# Editing a nanobody against the helical face of an Hpt domain

The surface covered by this nanobody was a mostly helical face of an Hpt domain-containing protein from an unclassified Arthrobacter, with exposed leucines bordered by charged side chains and loops. Every structure here was predicted, and every statement about binding was inferred from those models without any measurement.

Target sequence: MRAVTVPERRRLPLVDRETLDRLQDHLDHPTAVRSFVLEFVQAWDERYLRLSTDIEQCNSVSALDAILSIKTTSTMVGAVRLAQLASGVEDLIRVDEFSAAAELLPRLNSCALETTEELLLGGEAASDEETPG

Starting nanobody: QVQLQESGGGLVQAGGSLRLSCAASGYIGDIFLIGWYRQAPGKEREFVAAILSSGYPVYADSVKGRFTISRDNAKNTVYLQMNSLKPEDTAVYYCAAFVDGGGTSNYWGQGTQVTVSS

Predicted complex (target, then binder):
Amino acid sequence: MRAVTVPERRRLPLVDRETLDRLQDHLDHPTAVRSFVLEFVQAWDERYLRLSTDIEQCNSVSALDAILSIKTTSTMVGAVRLAQLASGVEDLIRVDEFSAAAELLPRLNSCALETTEELLLGGEAASDEETPG
Amino acid sequence: QVQLQESGGGLVQAGGSLRLSCAASGYIGDIFLIGWYRQAPGKEREFVAAILSSGYPVYADSVKGRFTISRDNAKNTVYLQMNSLKPEDTAVYYCAAFVDGGGTSNYWGQGTQVTVSS
Repeated sequence: MRAVTVPERRRLPLVDRETLDRLQDHLDHPTAVRSFVLEFVQAWDERYLRLSTDIEQCNSVSALDAILSIKTTSTMVGAVRLAQLASGVEDLIRVDEFSAAAELLPRLNSCALETTEELLLGGEAASDEETPG
Repeated sequence: QVQLQESGGGLVQAGGSLRLSCAASGYIGDIFLIGWYRQAPGKEREFVAAILSSGYPVYADSVKGRFTISRDNAKNTVYLQMNSLKPEDTAVYYCAAFVDGGGTSNYWGQGTQVTVSS
């Protein structure tokens, strides 16, 4: 019997290729898209440290600014799973639930690290969640 | 993907109690945060309560001490016990879920009306 790949519900990809393609289509300079992606990847550790520090210190205004920056830049590079997690963290910050927000930070960081790996490899189509089936 | 169905709303006198339920169904991703928002006529939607996958509950200041959120993971259901209800609690209550890998936005139920008369 030939192995039949049973269709599974697919999780959202780490990187939405359509988002990156739309950004490329709207820019006259393809290197601008590459620059956004590289900036996102290179800035992640600093953005994460700023967010985690602000949450630890219960600094509502700063924590909100940090998470909105993450959400906005994630959306721009097509990091759709990271943007979704950031929305959850944002909601907790808005109600000053910093202990609960802190519980989500490891999940946020893990998602971001996987996302940056996929962005660097240029492998939006080669994600493990998207293996040929 | 995830479908959310609210129930338990209704009309109640001030000081009374209601219990809302939200049943999640469909293909299950990892729901890392699920809870309740509400919207009164002419007002912006506001956060009410949520519960993390760890079981840690969070509440808006306006409902702390009066509302209790709980989660039955076996039934994929979240409950909101609302005690000491006030007229300002009158709103449509929406269940919302944040699903890791589920979609580009959180999932919402269709809402259940809570009306608190004085």

Numbering runs sequentially along each chain and follows no antibody scheme. Edits always refer to the binder, and each was made on the incumbent, the best design up to that point.

At the start, the binder's CDR1 laid F32 and L33 on a patch formed by target L85, L92 and L104, with D30 paired to target R107. CDR2 covered target E97, A100 and E103, while CDR3 ran past target Q84 and G88. The framework contributed too, with Y37 hydrogen-bonded to target D91 and F47 against target V95.

## Trial 1: L52W+S54G

With L52W+S54G swapped in, the binder was predicted to end up weaker. In CDR2, L52 had rested on target A100, E103 and L104, and S54 had hydrogen-bonded to target E103. The variant could not be placed with confidence. Tryptophan may have been too bulky, and glycine removed a hydroxyl while loosening the loop, but the two effects could not be separated.

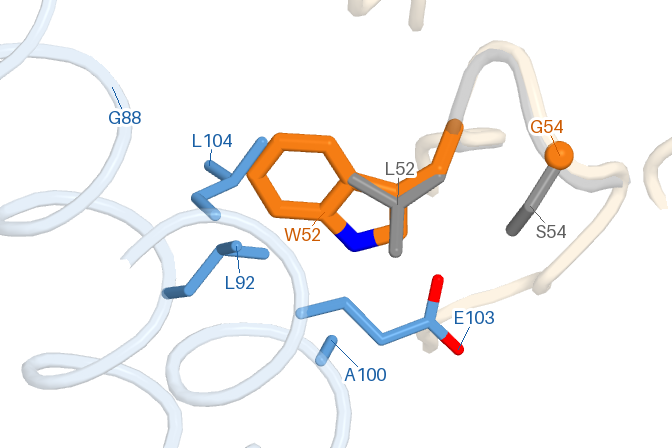
L52W+S54G laid onto the incumbent's pose near target A100, E103 and L104, with old side chains gray, new ones orange and target residues blue. Here and below, any dashes link polar atoms that lie close in one sampled model; the text counts only contacts that most of the models share.

## Trial 2: V58A

Set against the incumbent, V58A was computed to bind far more strongly. The CDR2 valine had touched target L92 and E97, whereas alanine kept only E97. Its neighbors made up for this: binder Y56 gained packing against target S99 and E103, and the backbone of binder Y59 hydrogen-bonded to target E97. Removing the branched side chain probably let the strand settle closer. V58A was carried forward.

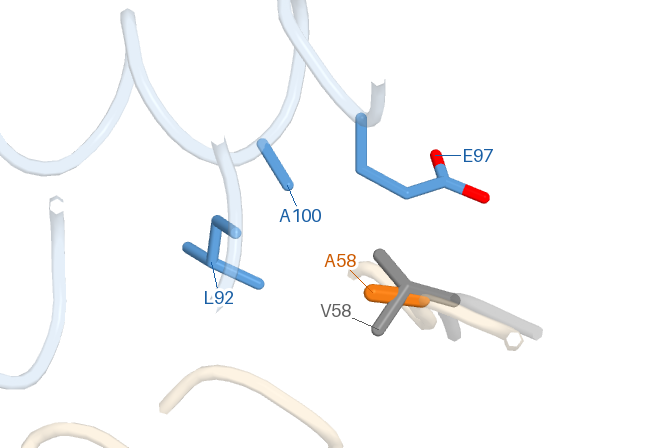
V58A beside target L92, E97 and A100.

## Trial 3: L52E+D100S

Relative to the incumbent, L52E+D100S was probably a much weaker binder. No reliable pose emerged. The first edit put a carboxylate where leucine had lain against target L104 and the acidic E103. The second removed a CDR3 aspartate that, in this incumbent, formed salt bridges with target R11 and R81. Charge repulsion and lost ion pairs were both plausible causes.

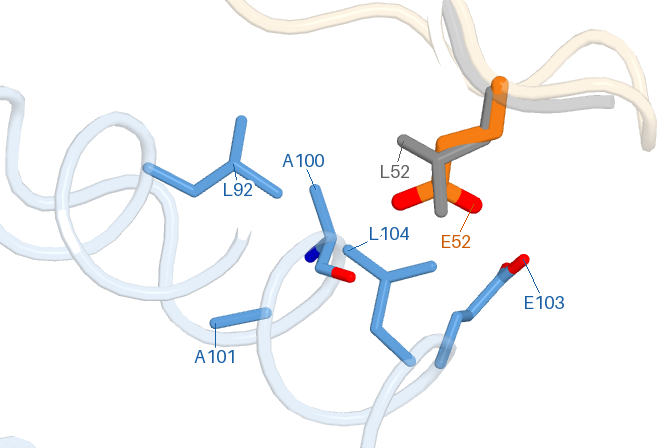
L52E laid onto the incumbent's pose near target A100, E103 and L104.

## Trial 4: L33I+D100P

Introducing L33I+D100P left a binder predicted to be far weaker. L33 had sat against target G88 and L92, and binder D100 had paired with the target arginines. The model gave no dependable placement. Isoleucine branches closer to the backbone, and proline both removes the charge and constrains the loop, so either could have been responsible.

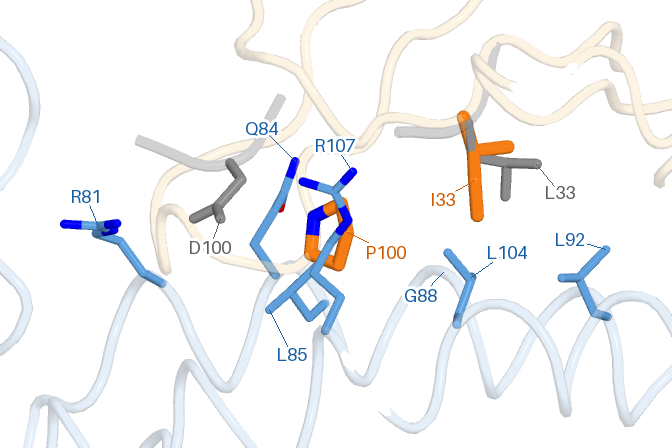
L33I+D100P laid onto the incumbent's pose among target R81, G88, L92 and R107.

## Trial 5: L52T+T104I

Compared with the incumbent, L52T+T104I came out stronger in the prediction. Threonine 52 gave up the leucine's contact with target L104, but stayed against target A100 and E103 and added a hydrogen bond to the glutamate. In CDR3, binder T104 had touched target V80. The isoleucine instead packed against target R107 and C111, with its backbone hydrogen-bonded to target R81.

The pose shifted as well. Binder L33 reached target L104, F47 met target D91, and the S53 backbone bonded to target E103. Contacts were lost between binder I28 and target R9, binder L33 and target G88, and binder Y56 and target E103. A hydroxyl beside a carboxylate and a hydrocarbon beside a cysteine both made chemical sense, though neither was tested alone. Both edits were kept.

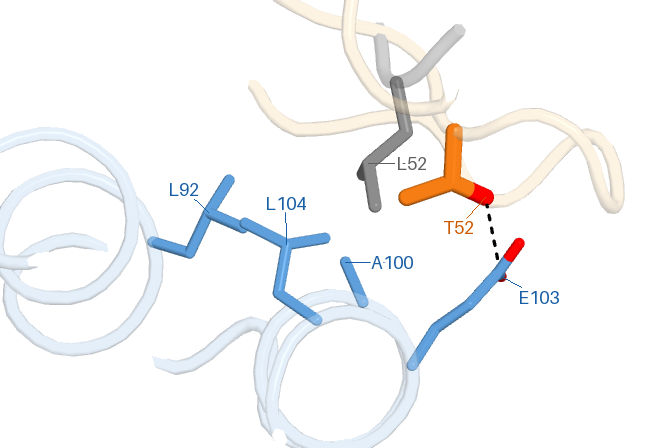
L52T beside target A100, E103 and L104.

## Trial 6: N106T

Against the incumbent, the N106T variant was likely the weaker binder. This CDR3 asparagine had packed against target Q84, and threonine kept that contact while adding a hydrogen bond. However, binder F98 lost its contact with target Q84, and binder D100 no longer packed on target R107. The new bond apparently did not pay for the disturbance along the loop.

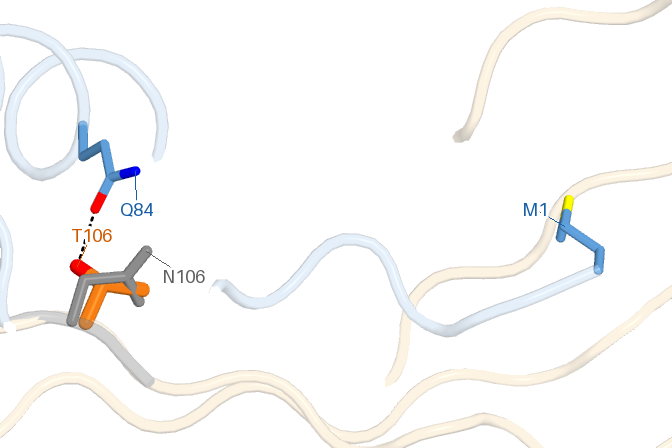
N106T beside target Q84.

## Trial 7: D100N+G103L

Once D100N+G103L went in, predicted binding became much weaker. Binder D100 had by now settled against target R107 in a salt bridge, and binder G103 only grazed target E114. The variant had no trustworthy pose. Asparagine preserves the shape of aspartate without its charge, while leucine adds bulk and restricts the backbone. Either change might have unseated CDR3.

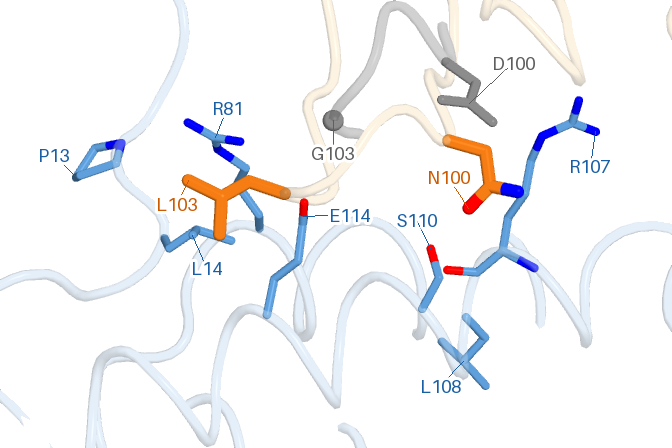
D100N+G103L laid onto the incumbent's pose near target R107 and E114.

## Trial 8: F98L

Next to the incumbent, F98L was modelled as weaker. The CDR3 phenylalanine had lain across target Q84, L85 and G88, which leucine only brushed, and binder D100 lost its packing on target R107. A glycine leaves a flat stretch on a helix, and a broad ring probably covered it better than a shorter, branched side chain could.

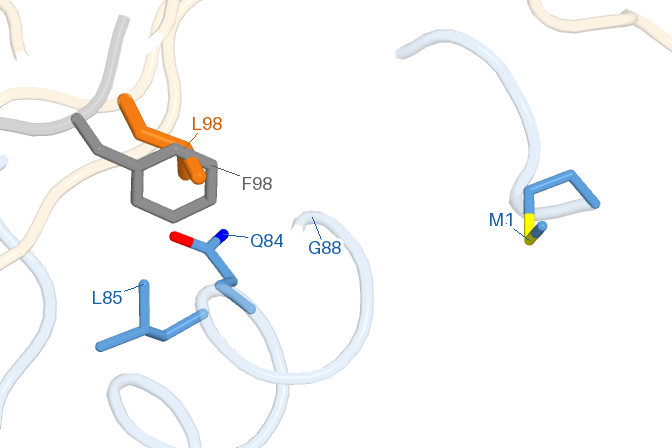
F98L over target Q84, L85 and G88.

## Trial 9: A58R

The A58R variant was expected to bind far more weakly than the incumbent. Alanine had sat against target E97, so an arginine might have offered a salt bridge, but no convincing pose was found. Together with the gain from trimming valine, this suggested that space at position 58 mattered more than complementary charge.

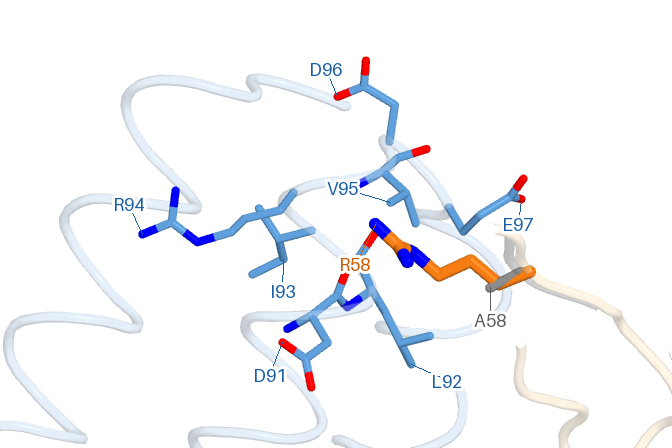
A58R laid onto the incumbent's pose near target L92, V95 and E97.

## Trial 10: F98T+D100Q

Swapping in F98T+D100Q gave a much weaker binder by prediction. The edits removed both the ring over target Q84, L85 and G88 and the charge that paired with target R107. The model could not settle on a pose. Small, polar threonine and neutral glutamine seemed poor substitutes, although the share of each was unknown.

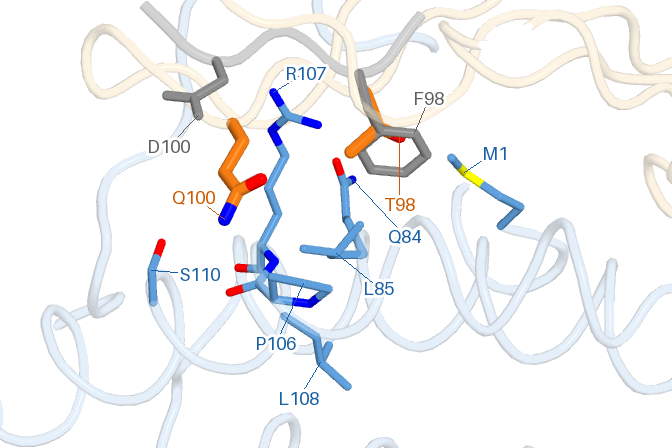
F98T+D100Q laid onto the incumbent's pose near target Q84, L85 and R107.

## Trial 11: F98W+Y107Q

Weighed against the incumbent, F98W+Y107Q was computed to be weaker. Tryptophan kept the phenylalanine's packing on target L85 and G88 and hydrogen-bonded to the backbone of target Q84. Binder Y107 had only skimmed target R9 and R11, and glutamine similarly skimmed target R10. The pose moved, and binder D100 lost its packing on target R107. The larger ring may have displaced the loop, but the second edit could not be excluded.

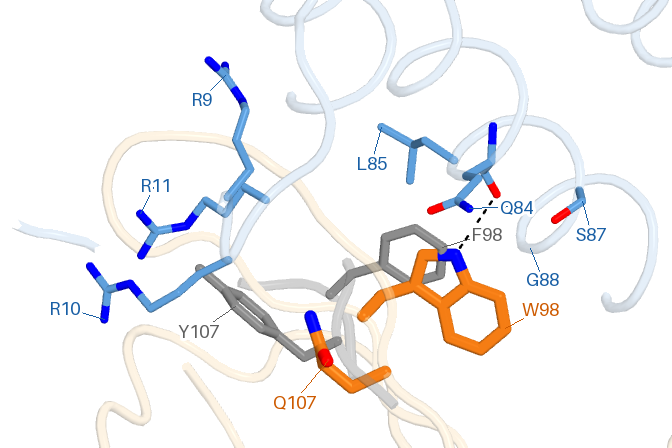
F98W+Y107Q with target R9, R10, R11, Q84, L85 and G88.

## Trial 12: F98Q

Versus the incumbent, F98Q was probably the weaker binder by a wide margin. With the ring gone from target Q84, L85 and G88, no placement was credible. This edit stood alone, so the loss belonged to position 98, where a flexible amide presumably could not replace a flat, nonpolar surface.

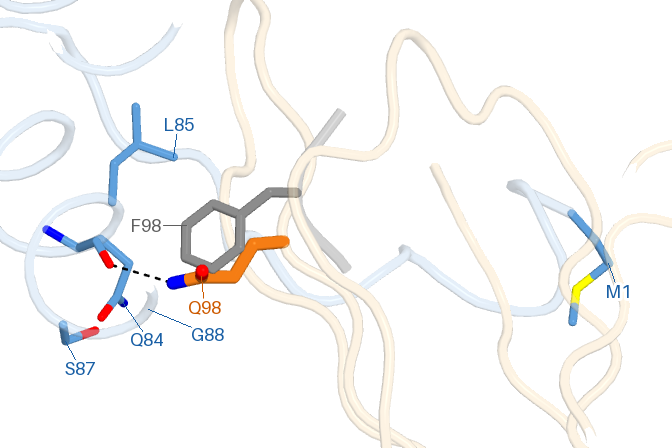
F98Q laid onto the incumbent's pose over target Q84, L85 and G88.

## Trial 13: S53Y+P57A

With S53Y+P57A in place, the binder was predicted to end up stronger. In CDR2, S53 had bonded to target E103 through both backbone and side chain, and tyrosine kept only the backbone bond. Position 57 made slight contact with target E97 as either proline or alanine. The contacts did not explain the gain, and neither edit could be credited alone. Both were carried forward.

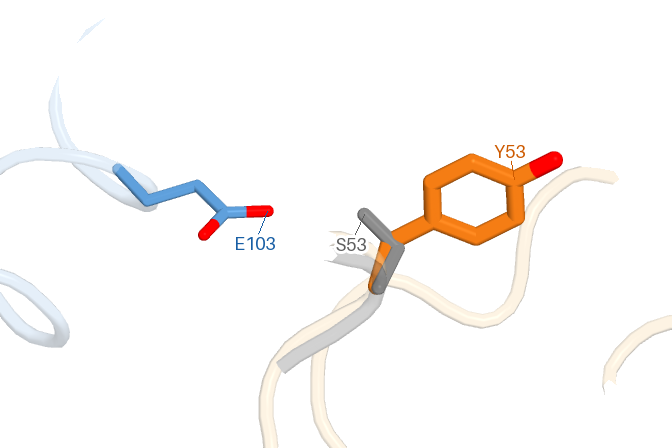
S53Y beside target E103.

## Trial 14: Y56R

Beside the incumbent, Y56R was weaker in the model. Arginine retained the CDR2 tyrosine's packing on target S99 and A100 and added a salt bridge to target E103, but the pose shifted. That glutamate already had hydrogen-bond partners in CDR2, so the ion pair may have added too little to offset losing a rigid ring.

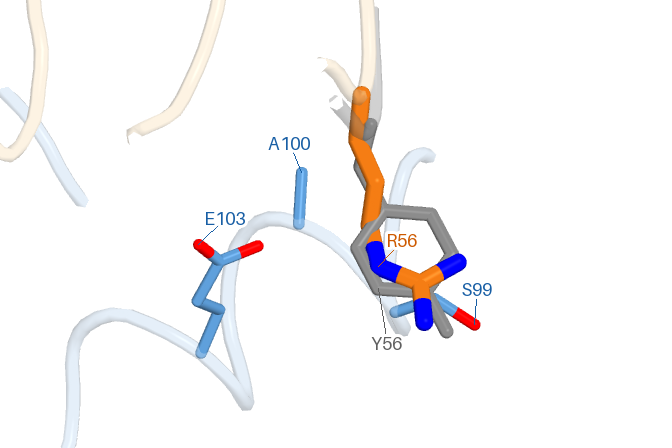
Y56R beside target S99, A100 and E103.

## Trial 15: F32L

The F32L variant was expected to be a far weaker binder than the incumbent. The CDR1 phenylalanine had spanned target L85, L104 and R107. Leucine touched only the arginine, and the pose changed. It was apparently too short to reach the target's leucines, so hydrophobicity alone did not suffice.

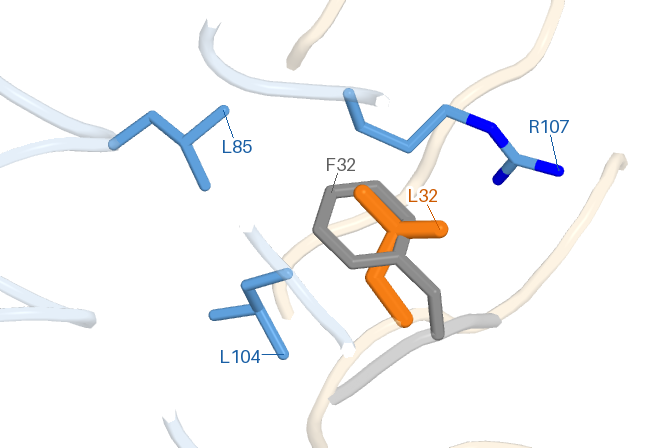
F32L among target L85, L104 and R107.

## Trial 16: L33M

Putting in L33M made the binder much weaker in the prediction. Methionine met target L92 and L104 just as leucine had, but the binder moved. Its D30 lost the salt bridge to target R107, and its F98 came away from target Q84 and L85. The shape of leucine seemed to help hold the neighboring contacts in register.

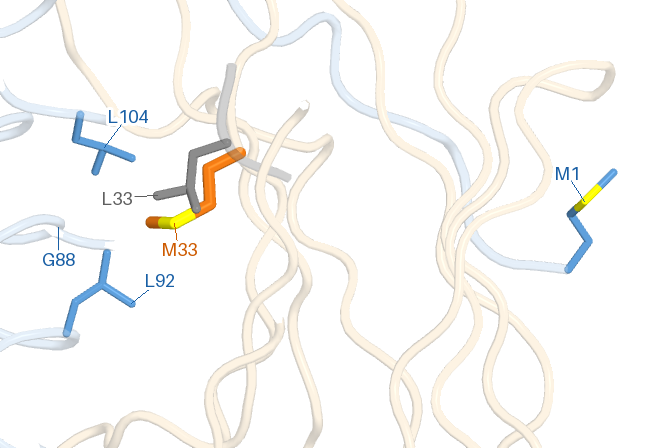
L33M against target L92 and L104.

## Trial 17: F98N

Compared with the incumbent, F98N was modelled as far weaker. Asparagine kept contact with target L85 but lost the phenylalanine's contacts with target Q84 and G88, and the pose shifted. As with glutamine, a polar amide appeared unable to cover this stretch of helix.

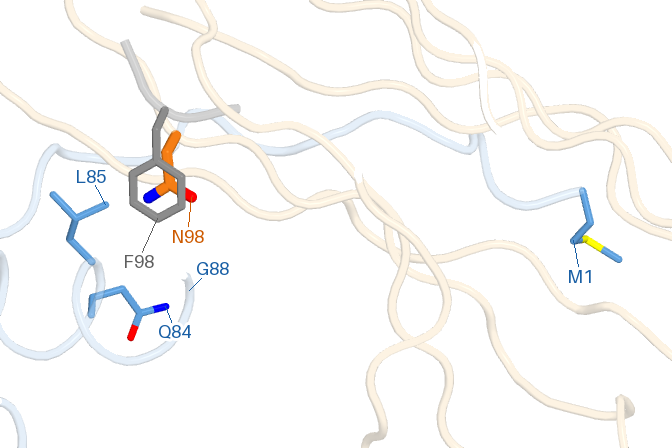
F98N over target Q84, L85 and G88.

## The resulting design

The best design came from trial 13 and carried L52T+S53Y+P57A+V58A+T104I. It was predicted to bind far more strongly than the starting nanobody, and its interface was modelled with confidence.

Final nanobody: QVQLQESGGGLVQAGGSLRLSCAASGYIGDIFLIGWYRQAPGKEREFVAAITYSGYAAYADSVKGRFTISRDNAKNTVYLQMNSLKPEDTAVYYCAAFVDGGGISNYWGQGTQVTVSS

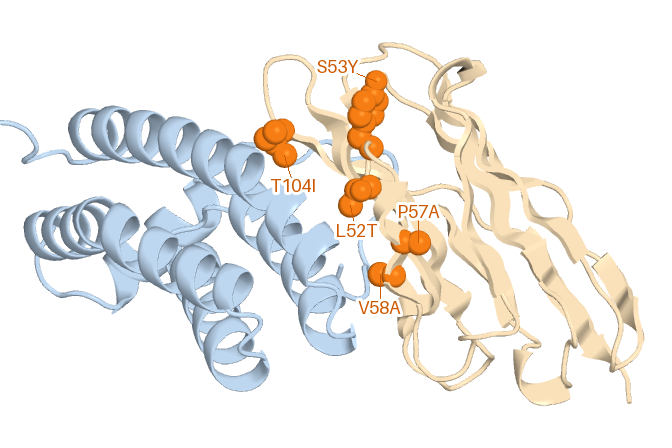
The whole final complex, with the target pale blue, the binder pale orange and the side chains that differ from the start as orange spheres.

## What this target wants from a binder

The predictions favored a closely fitted nonpolar center: binder F32 on target L85 and L104, binder L33 on target L92 and L104, and binder F98 across target Q84, L85 and G88. Even conservative replacements fared worse, and polar side chains at position 98 were especially poor.

Around that center, the favored design paired binder D30 and D100 with target R107 and set binder I104 against target R107 and C111. Every variant lacking D100 did much worse, although each carried a second edit. In CDR2, the models favored a small side chain at position 58 and tyrosine over arginine at 56. Binder T52 and S54, with the backbone at 53, supplied hydrogen bonds to target E103. Framework Y37 and F47, never varied, covered target D91 and V95.

The changes to avoid, by these predictions, were bulk at binder position 58, smaller side chains in place of the central phenylalanines, and new hydrogen bonds or salt bridges gained at the cost of disturbing the surrounding fit.